User: The target is a bacterial DUF1508 domain-containing protein: MAKFVISRSTNAQYYFTFHGDNGERMLLSEMYVTKQSAINGAGAAKAASPYDKNYSRLTASNNQPYFLLKAENGQVLGVSETYSSTYARDTAIDTMKRTAPSASIVDNT
The starting antibody Fv, numbered sequentially along each chain, is: VH: EVQLVESGGVVVQPGGSLRLSCAASGFTYLILYSSWVRQAPGKGLEWVSLIRFLGGTTYYADSVKGRFTISRDNSKNSLYLQMSSLRAEDTALYYCASETLSSSDYGDPPDVVWGKGTTVTVSS VL: DIQMTQSPSSLSASVGDRVTITCQASQVIDTALNWYQQKPGKAPKLLIYDASKLQTGVPSRFSGSGSGTDFTFTISSLQPEDIATYYCQQVYSYPYTFGPGTKVDIK

Expert: Every structure and outcome here is a model's prediction, with nothing measured.

User: How would binding shift if the starting design, our first reference, took on heavy Y33Q, heavy Y106S and light Y94H?

Expert: It would likely weaken. Heavy Gln33 trades packing against target Asn11 and Met31 for a hydrogen bond to Asn11, heavy Ser106 loses target Lys3, and light His94 gives up only glancing contacts. The salt bridge from heavy Arg52 to target Glu30 also goes. No single swap can be blamed.

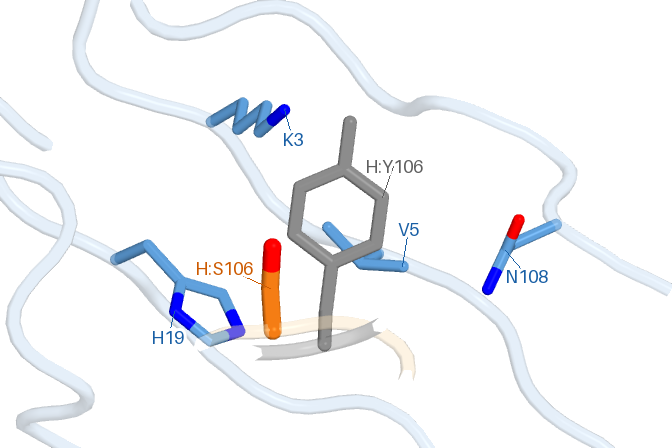
Heavy Y106S near target Lys3 and His19, with the old side chain gray, the new orange and target residues blue. In every panel, a dashed line is a polar contact in that particular model; the description keeps to bonds found in a majority of the models.

User: Estimate whether heavy P110F improves, impairs or maintains binding.

Expert: It likely impairs it. Heavy Pro110 in CDR-H3 rests against target Thr10. The mutant cannot be placed reliably, so contacts do not explain the loss.

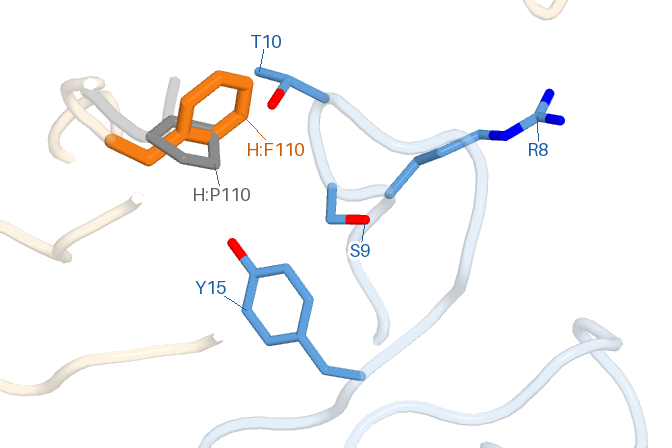
Heavy P110F near target Thr10 and Tyr15.

User: Does heavy Y33D give better affinity than the reference has?

Expert: No, predicted affinity is about equal, so the swap is dropped. In CDR-H1, heavy Asp33 only grazes target Asn11 and Met31, where the tyrosine packs. The heavy Arg52 salt bridge also goes, but new packing of heavy Phe53 against target Leu28 and Glu30 may compensate.

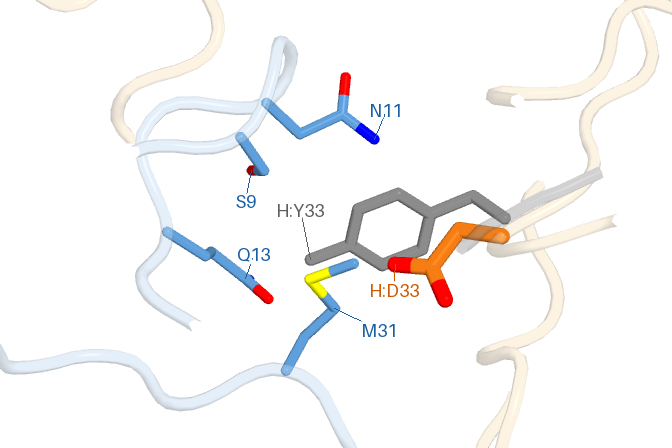
Heavy Y33D near target Asn11 and Met31.

User: How would binding shift with heavy Y33H, L101W and Y106F?

Expert: It would probably weaken sharply, and no dependable pose emerges. In the reference, heavy Tyr33 meets target Asn11 and Met31, heavy Leu101 lies against target Tyr15, Arg25 and Leu28, and heavy Tyr106 hydrogen-bonds to target Lys3. Tryptophan may be too bulky, but its effect is not isolated.

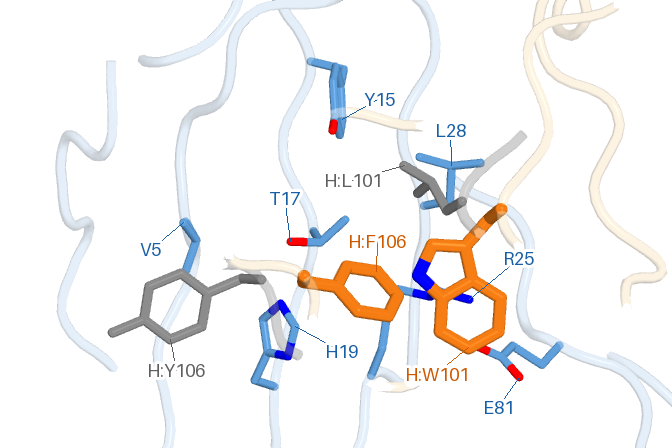
Heavy L101W and Y106F, laid onto the reference pose near target Tyr15, His19 and Arg25.

User: Estimate the effect of heavy L101D, P110K and V112Y.

Expert: Binding likely improves, and this mutant becomes the reference. Heavy Asp101 keeps leucine's backbone hydrogen bond to target Arg25, adds a salt bridge to it and hydrogen-bonds to target Tyr15. Heavy Lys110 and Tyr112 largely give up packing against target Thr10. The new charge pair plausibly outweighs that, though all three CDR-H3 swaps arrive together.

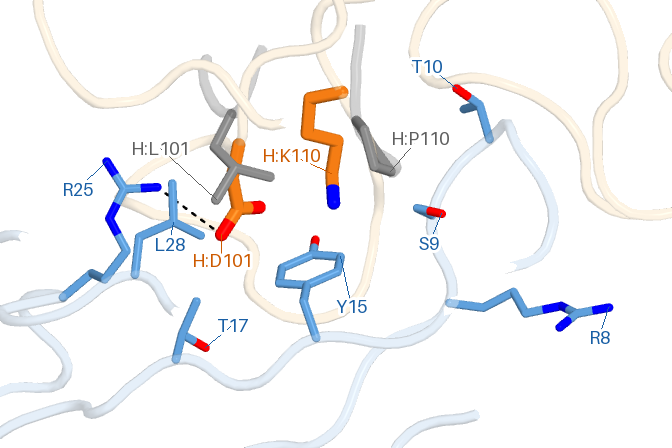
Heavy L101D and P110K near target Thr10, Tyr15 and Arg25.

User: Does light D50E give better affinity?

Expert: No, poorer affinity is predicted. Either acid at this CDR-L2 position packs against target Arg8 and forms a salt bridge with it. The longer side chain may fit less comfortably, but the contacts show no clear cause.

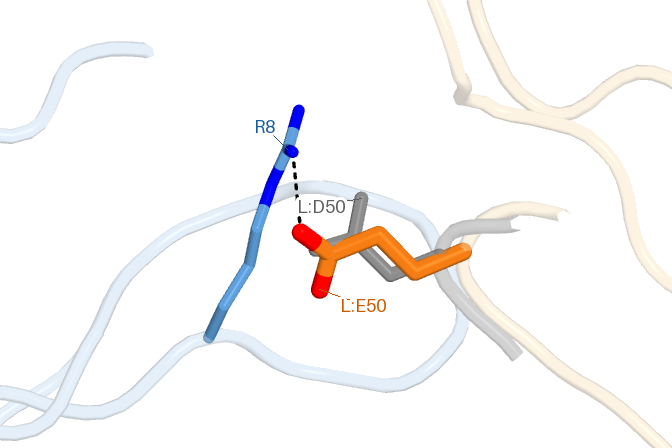
Light D50E beside target Arg8.

User: How would binding shift with heavy Y33R, D101G and P109H?

Expert: It would likely weaken greatly, leaving the pose uncertain. Glycine cannot keep the salt bridge to target Arg25, and arginine replaces a tyrosine that now hydrogen-bonds to target Thr10. Either could matter, as could a change in loop shape at heavy Pro109, which has no lasting target contact.

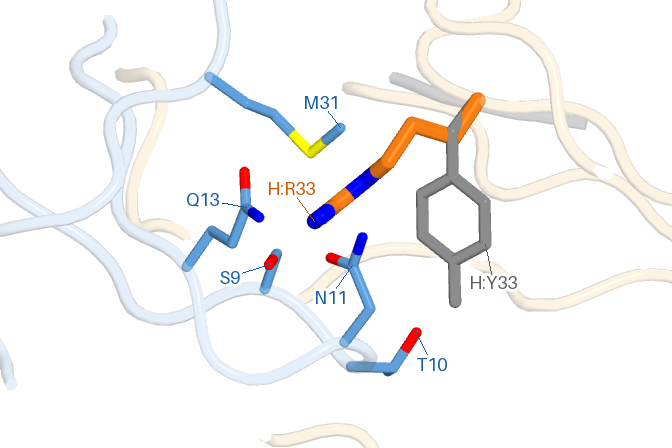
Heavy Y33R, laid onto the reference pose near target Thr10, Asn11 and Met31.

User: Estimate whether heavy G55S improves, impairs or maintains binding.

Expert: It likely improves it, and the swap joins the reference. Heavy Gly55 in CDR-H2 makes no stable contact, whereas serine hydrogen-bonds to target Glu30. A small hydroxyl donor suits a carboxylate, which probably explains the gain.

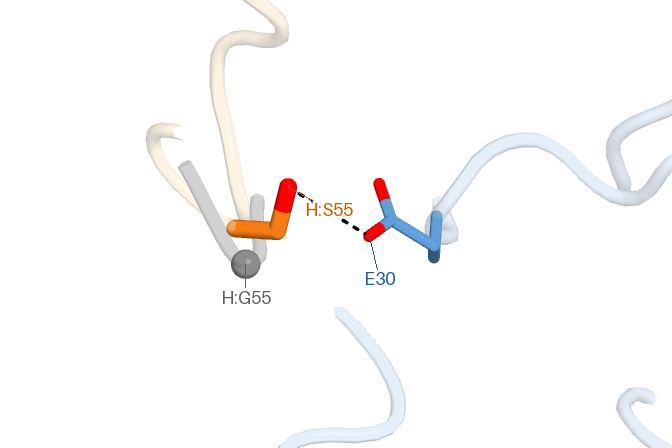
Heavy G55S beside target Glu30.

User: Does heavy Y33R with light D50R and K53R give better affinity?

Expert: No, predicted affinity is far poorer, with no trustworthy pose. Light Arg50 replaces the acid paired with target Arg8, so repulsion is plausible. The ring of heavy Tyr33 also goes, while light Lys53 only brushes target Thr109 to begin with.

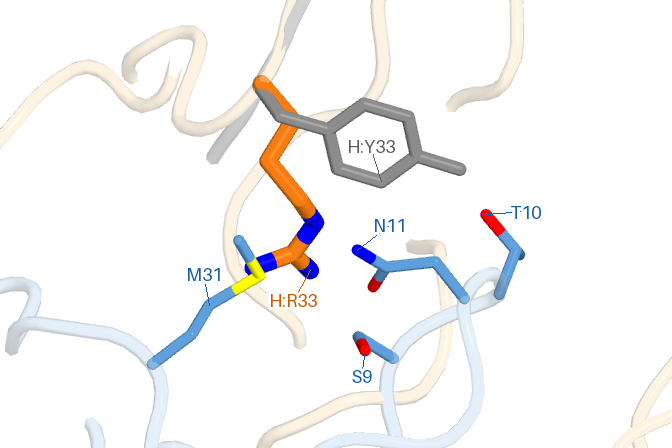
Heavy Y33R, laid onto the reference pose near target Ser9, Thr10 and Asn11.

User: How would binding shift with heavy L54T, heavy Y112K and light K53N?

Expert: It would probably weaken a great deal. Heavy Thr54 still meets target Glu30 and Val76 but lacks leucine's reach to Val79. The other swaps involve only marginal contacts, so lost hydrophobic packing is a candidate, though it hardly explains so large a drop.

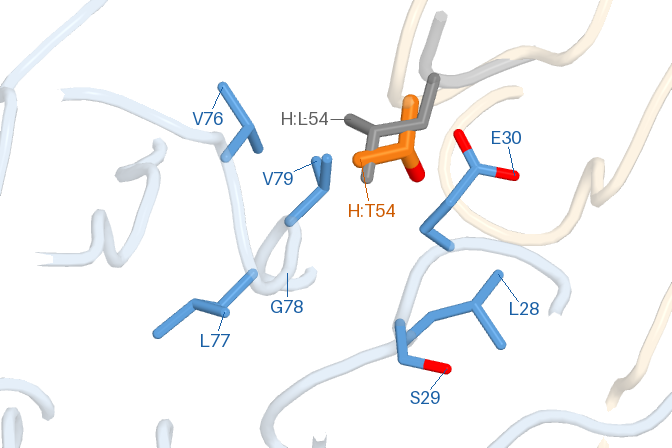
Heavy L54T near target Glu30, Val76 and Val79.

User: Estimate what heavy R52L does to binding.

Expert: It likely maintains it, and the reference stays. Heavy Arg52 forms a salt bridge with target Glu30 and hydrogen-bonds to target Gln13 and the Met31 backbone, while leucine merely skims target Asn11 and Met31. Those polar bonds apparently add little, perhaps because stripping water from arginine is costly.

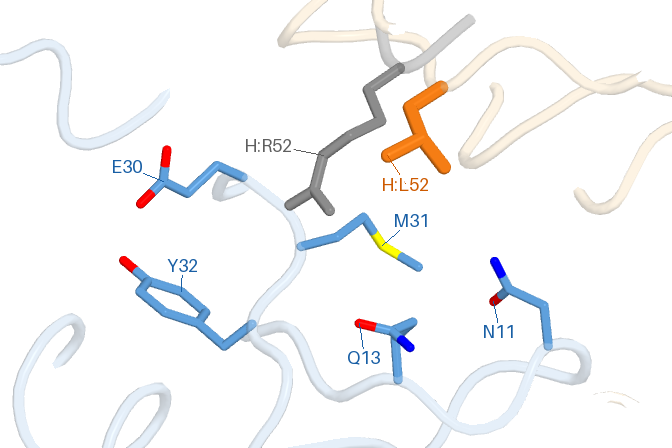
Heavy R52L near target Gln13, Glu30 and Met31.

User: Do heavy L32V, heavy R52E and light V91P give better affinity?

Expert: No, poorer affinity is expected. The shorter heavy Val32 loses target Leu28. Heavy Glu52 keeps only packing against target Met31 and brings an acid near target Glu30. Light Pro91 retains target Asn11 and adds Ala12. Lost packing and like charges are both possible causes.

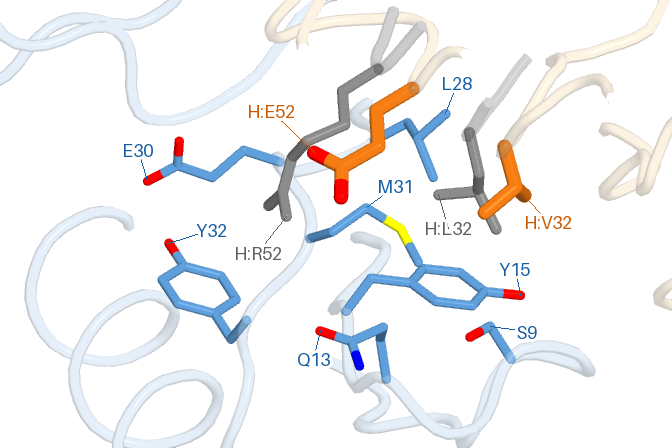
Heavy L32V and R52E near target Leu28, Glu30 and Met31.

User: How would binding shift with heavy R52L, heavy K110F and light Y49R?

Expert: It would probably strengthen, making this the reference. Heavy Phe110 packs against target Tyr15, as lysine does, and adds Leu28. Lysine's hydrogen bond to the target Arg8 backbone goes, but light Arg49 in the framework supplies one while still covering target Thr10. Heavy Leu52 rests on target Met31.

Since R52L alone is about neutral, the gain probably needs at least one of the other swaps. Phenylalanine at heavy 110 fares worse in the starting design, so its surroundings seem to matter.

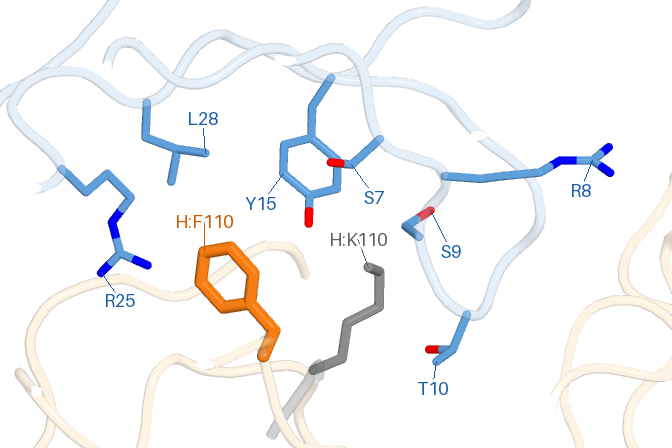
Heavy K110F near target Arg8, Tyr15 and Leu28.

User: Estimate the effect of heavy L52Y, heavy D101L and light R49Y.

Expert: Binding likely holds level, and the swaps are not kept. Heavy Leu101 exchanges the salt bridge to target Arg25 for packing against Leu28, and light Tyr49 loses the bond to target Arg8. Heavy Tyr52 gains a hydrogen bond to target Asn11 and contact with Gln13, so gains and losses may cancel.

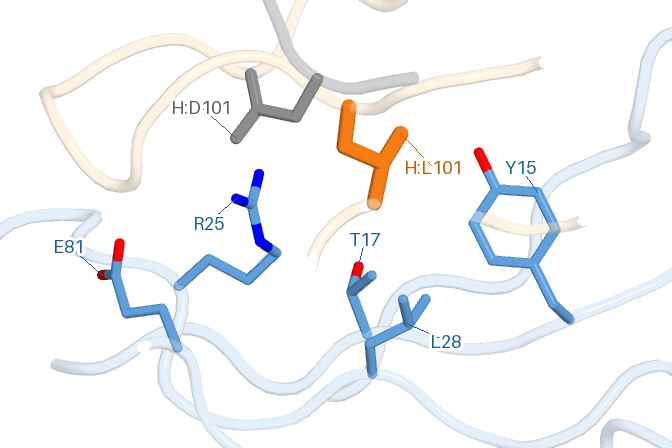
Heavy D101L near target Arg25, Leu28 and Glu81.

User: Do heavy S55G, heavy E99A and light R49Y give better affinity?

Expert: No, computed affinity is far poorer. Heavy Glu99 hydrogen-bonds to both the backbone and side chain of target Thr10, which alanine scarcely reaches. Light Tyr49 again loses target Arg8, and heavy Ser55 no longer has a persistent contact to lose. E99A is the likeliest cause, though it is not tested alone.

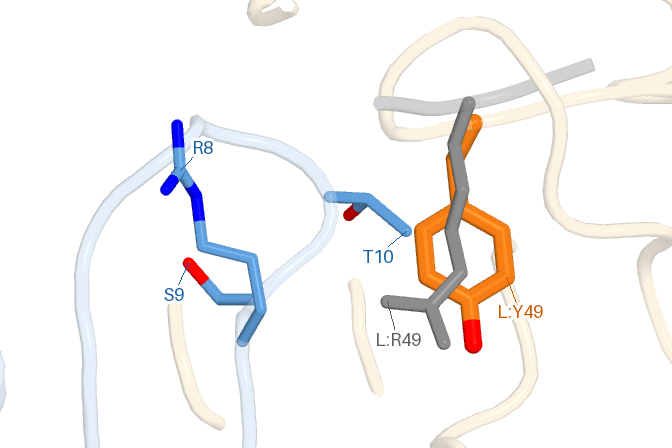
Light R49Y near target Arg8, Ser9 and Thr10.

User: How would binding shift with heavy L32F, heavy D101E and light D50F?

Expert: It would likely weaken severely, and the mutant has no reliable placement. Light Phe50 cannot form the salt bridge to target Arg8. Heavy Phe32 may crowd leucine's site against target Tyr15, Leu28 and Met31, and heavy Glu101 lengthens the acid paired with target Arg25. Their effects cannot be separated.

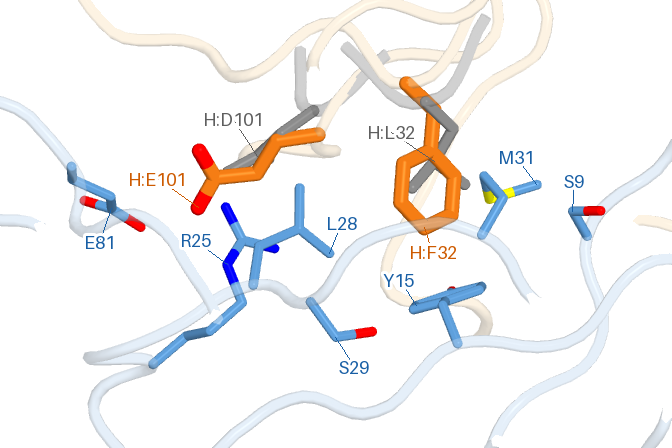
Heavy L32F and D101E, laid onto the reference pose near target Tyr15, Arg25 and Leu28.

User: Which design is best overall, and what does this target want?

Expert: The best carries heavy R52L, G55S, L101D, P110F and V112Y with light Y49R, and is predicted to bind far better than the start, with a confidently modelled interface: VH: EVQLVESGGVVVQPGGSLRLSCAASGFTYLILYSSWVRQAPGKGLEWVSLILFLSGTTYYADSVKGRFTISRDNSKNSLYLQMSSLRAEDTALYYCASETDSSSDYGDPFDYVWGKGTTVTVSS VL: DIQMTQSPSSLSASVGDRVTITCQASQVIDTALNWYQQKPGKAPKLLIRDASKLQTGVPSRFSGSGSGTDFTFTISSLQPEDIATYYCQQVYSYPYTFGPGTKVDIK

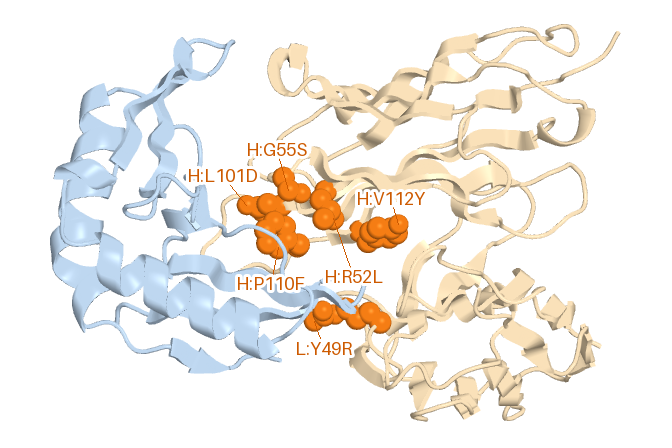
The final complex, with the target pale blue, the binder pale orange and changed side chains as orange spheres.

The predictions favor a polar grip on target Arg8 through Asn11: glutamate at heavy 99 for Thr10, aspartate at light 50 for Arg8, and hydrogen bonds from light Asn34, Arg49 and Tyr96. They also favor hydrophobic cover, with heavy Leu32 and, in this combination, Phe110 against target Tyr15 and Leu28, and heavy Leu54 against target Val76 and Val79.

Serine at heavy 55 helps when introduced, although its hydrogen bond does not persist. Heavy 52 and 101 are more permissive, accepting charged or nonpolar side chains in suitable combinations.

Avoid lengthening light Asp50. On the less certain evidence of combined swaps, also avoid removing the charge at light 50 or heavy 99, resizing heavy Leu32, shortening heavy Leu54, or placing arginine at heavy 33.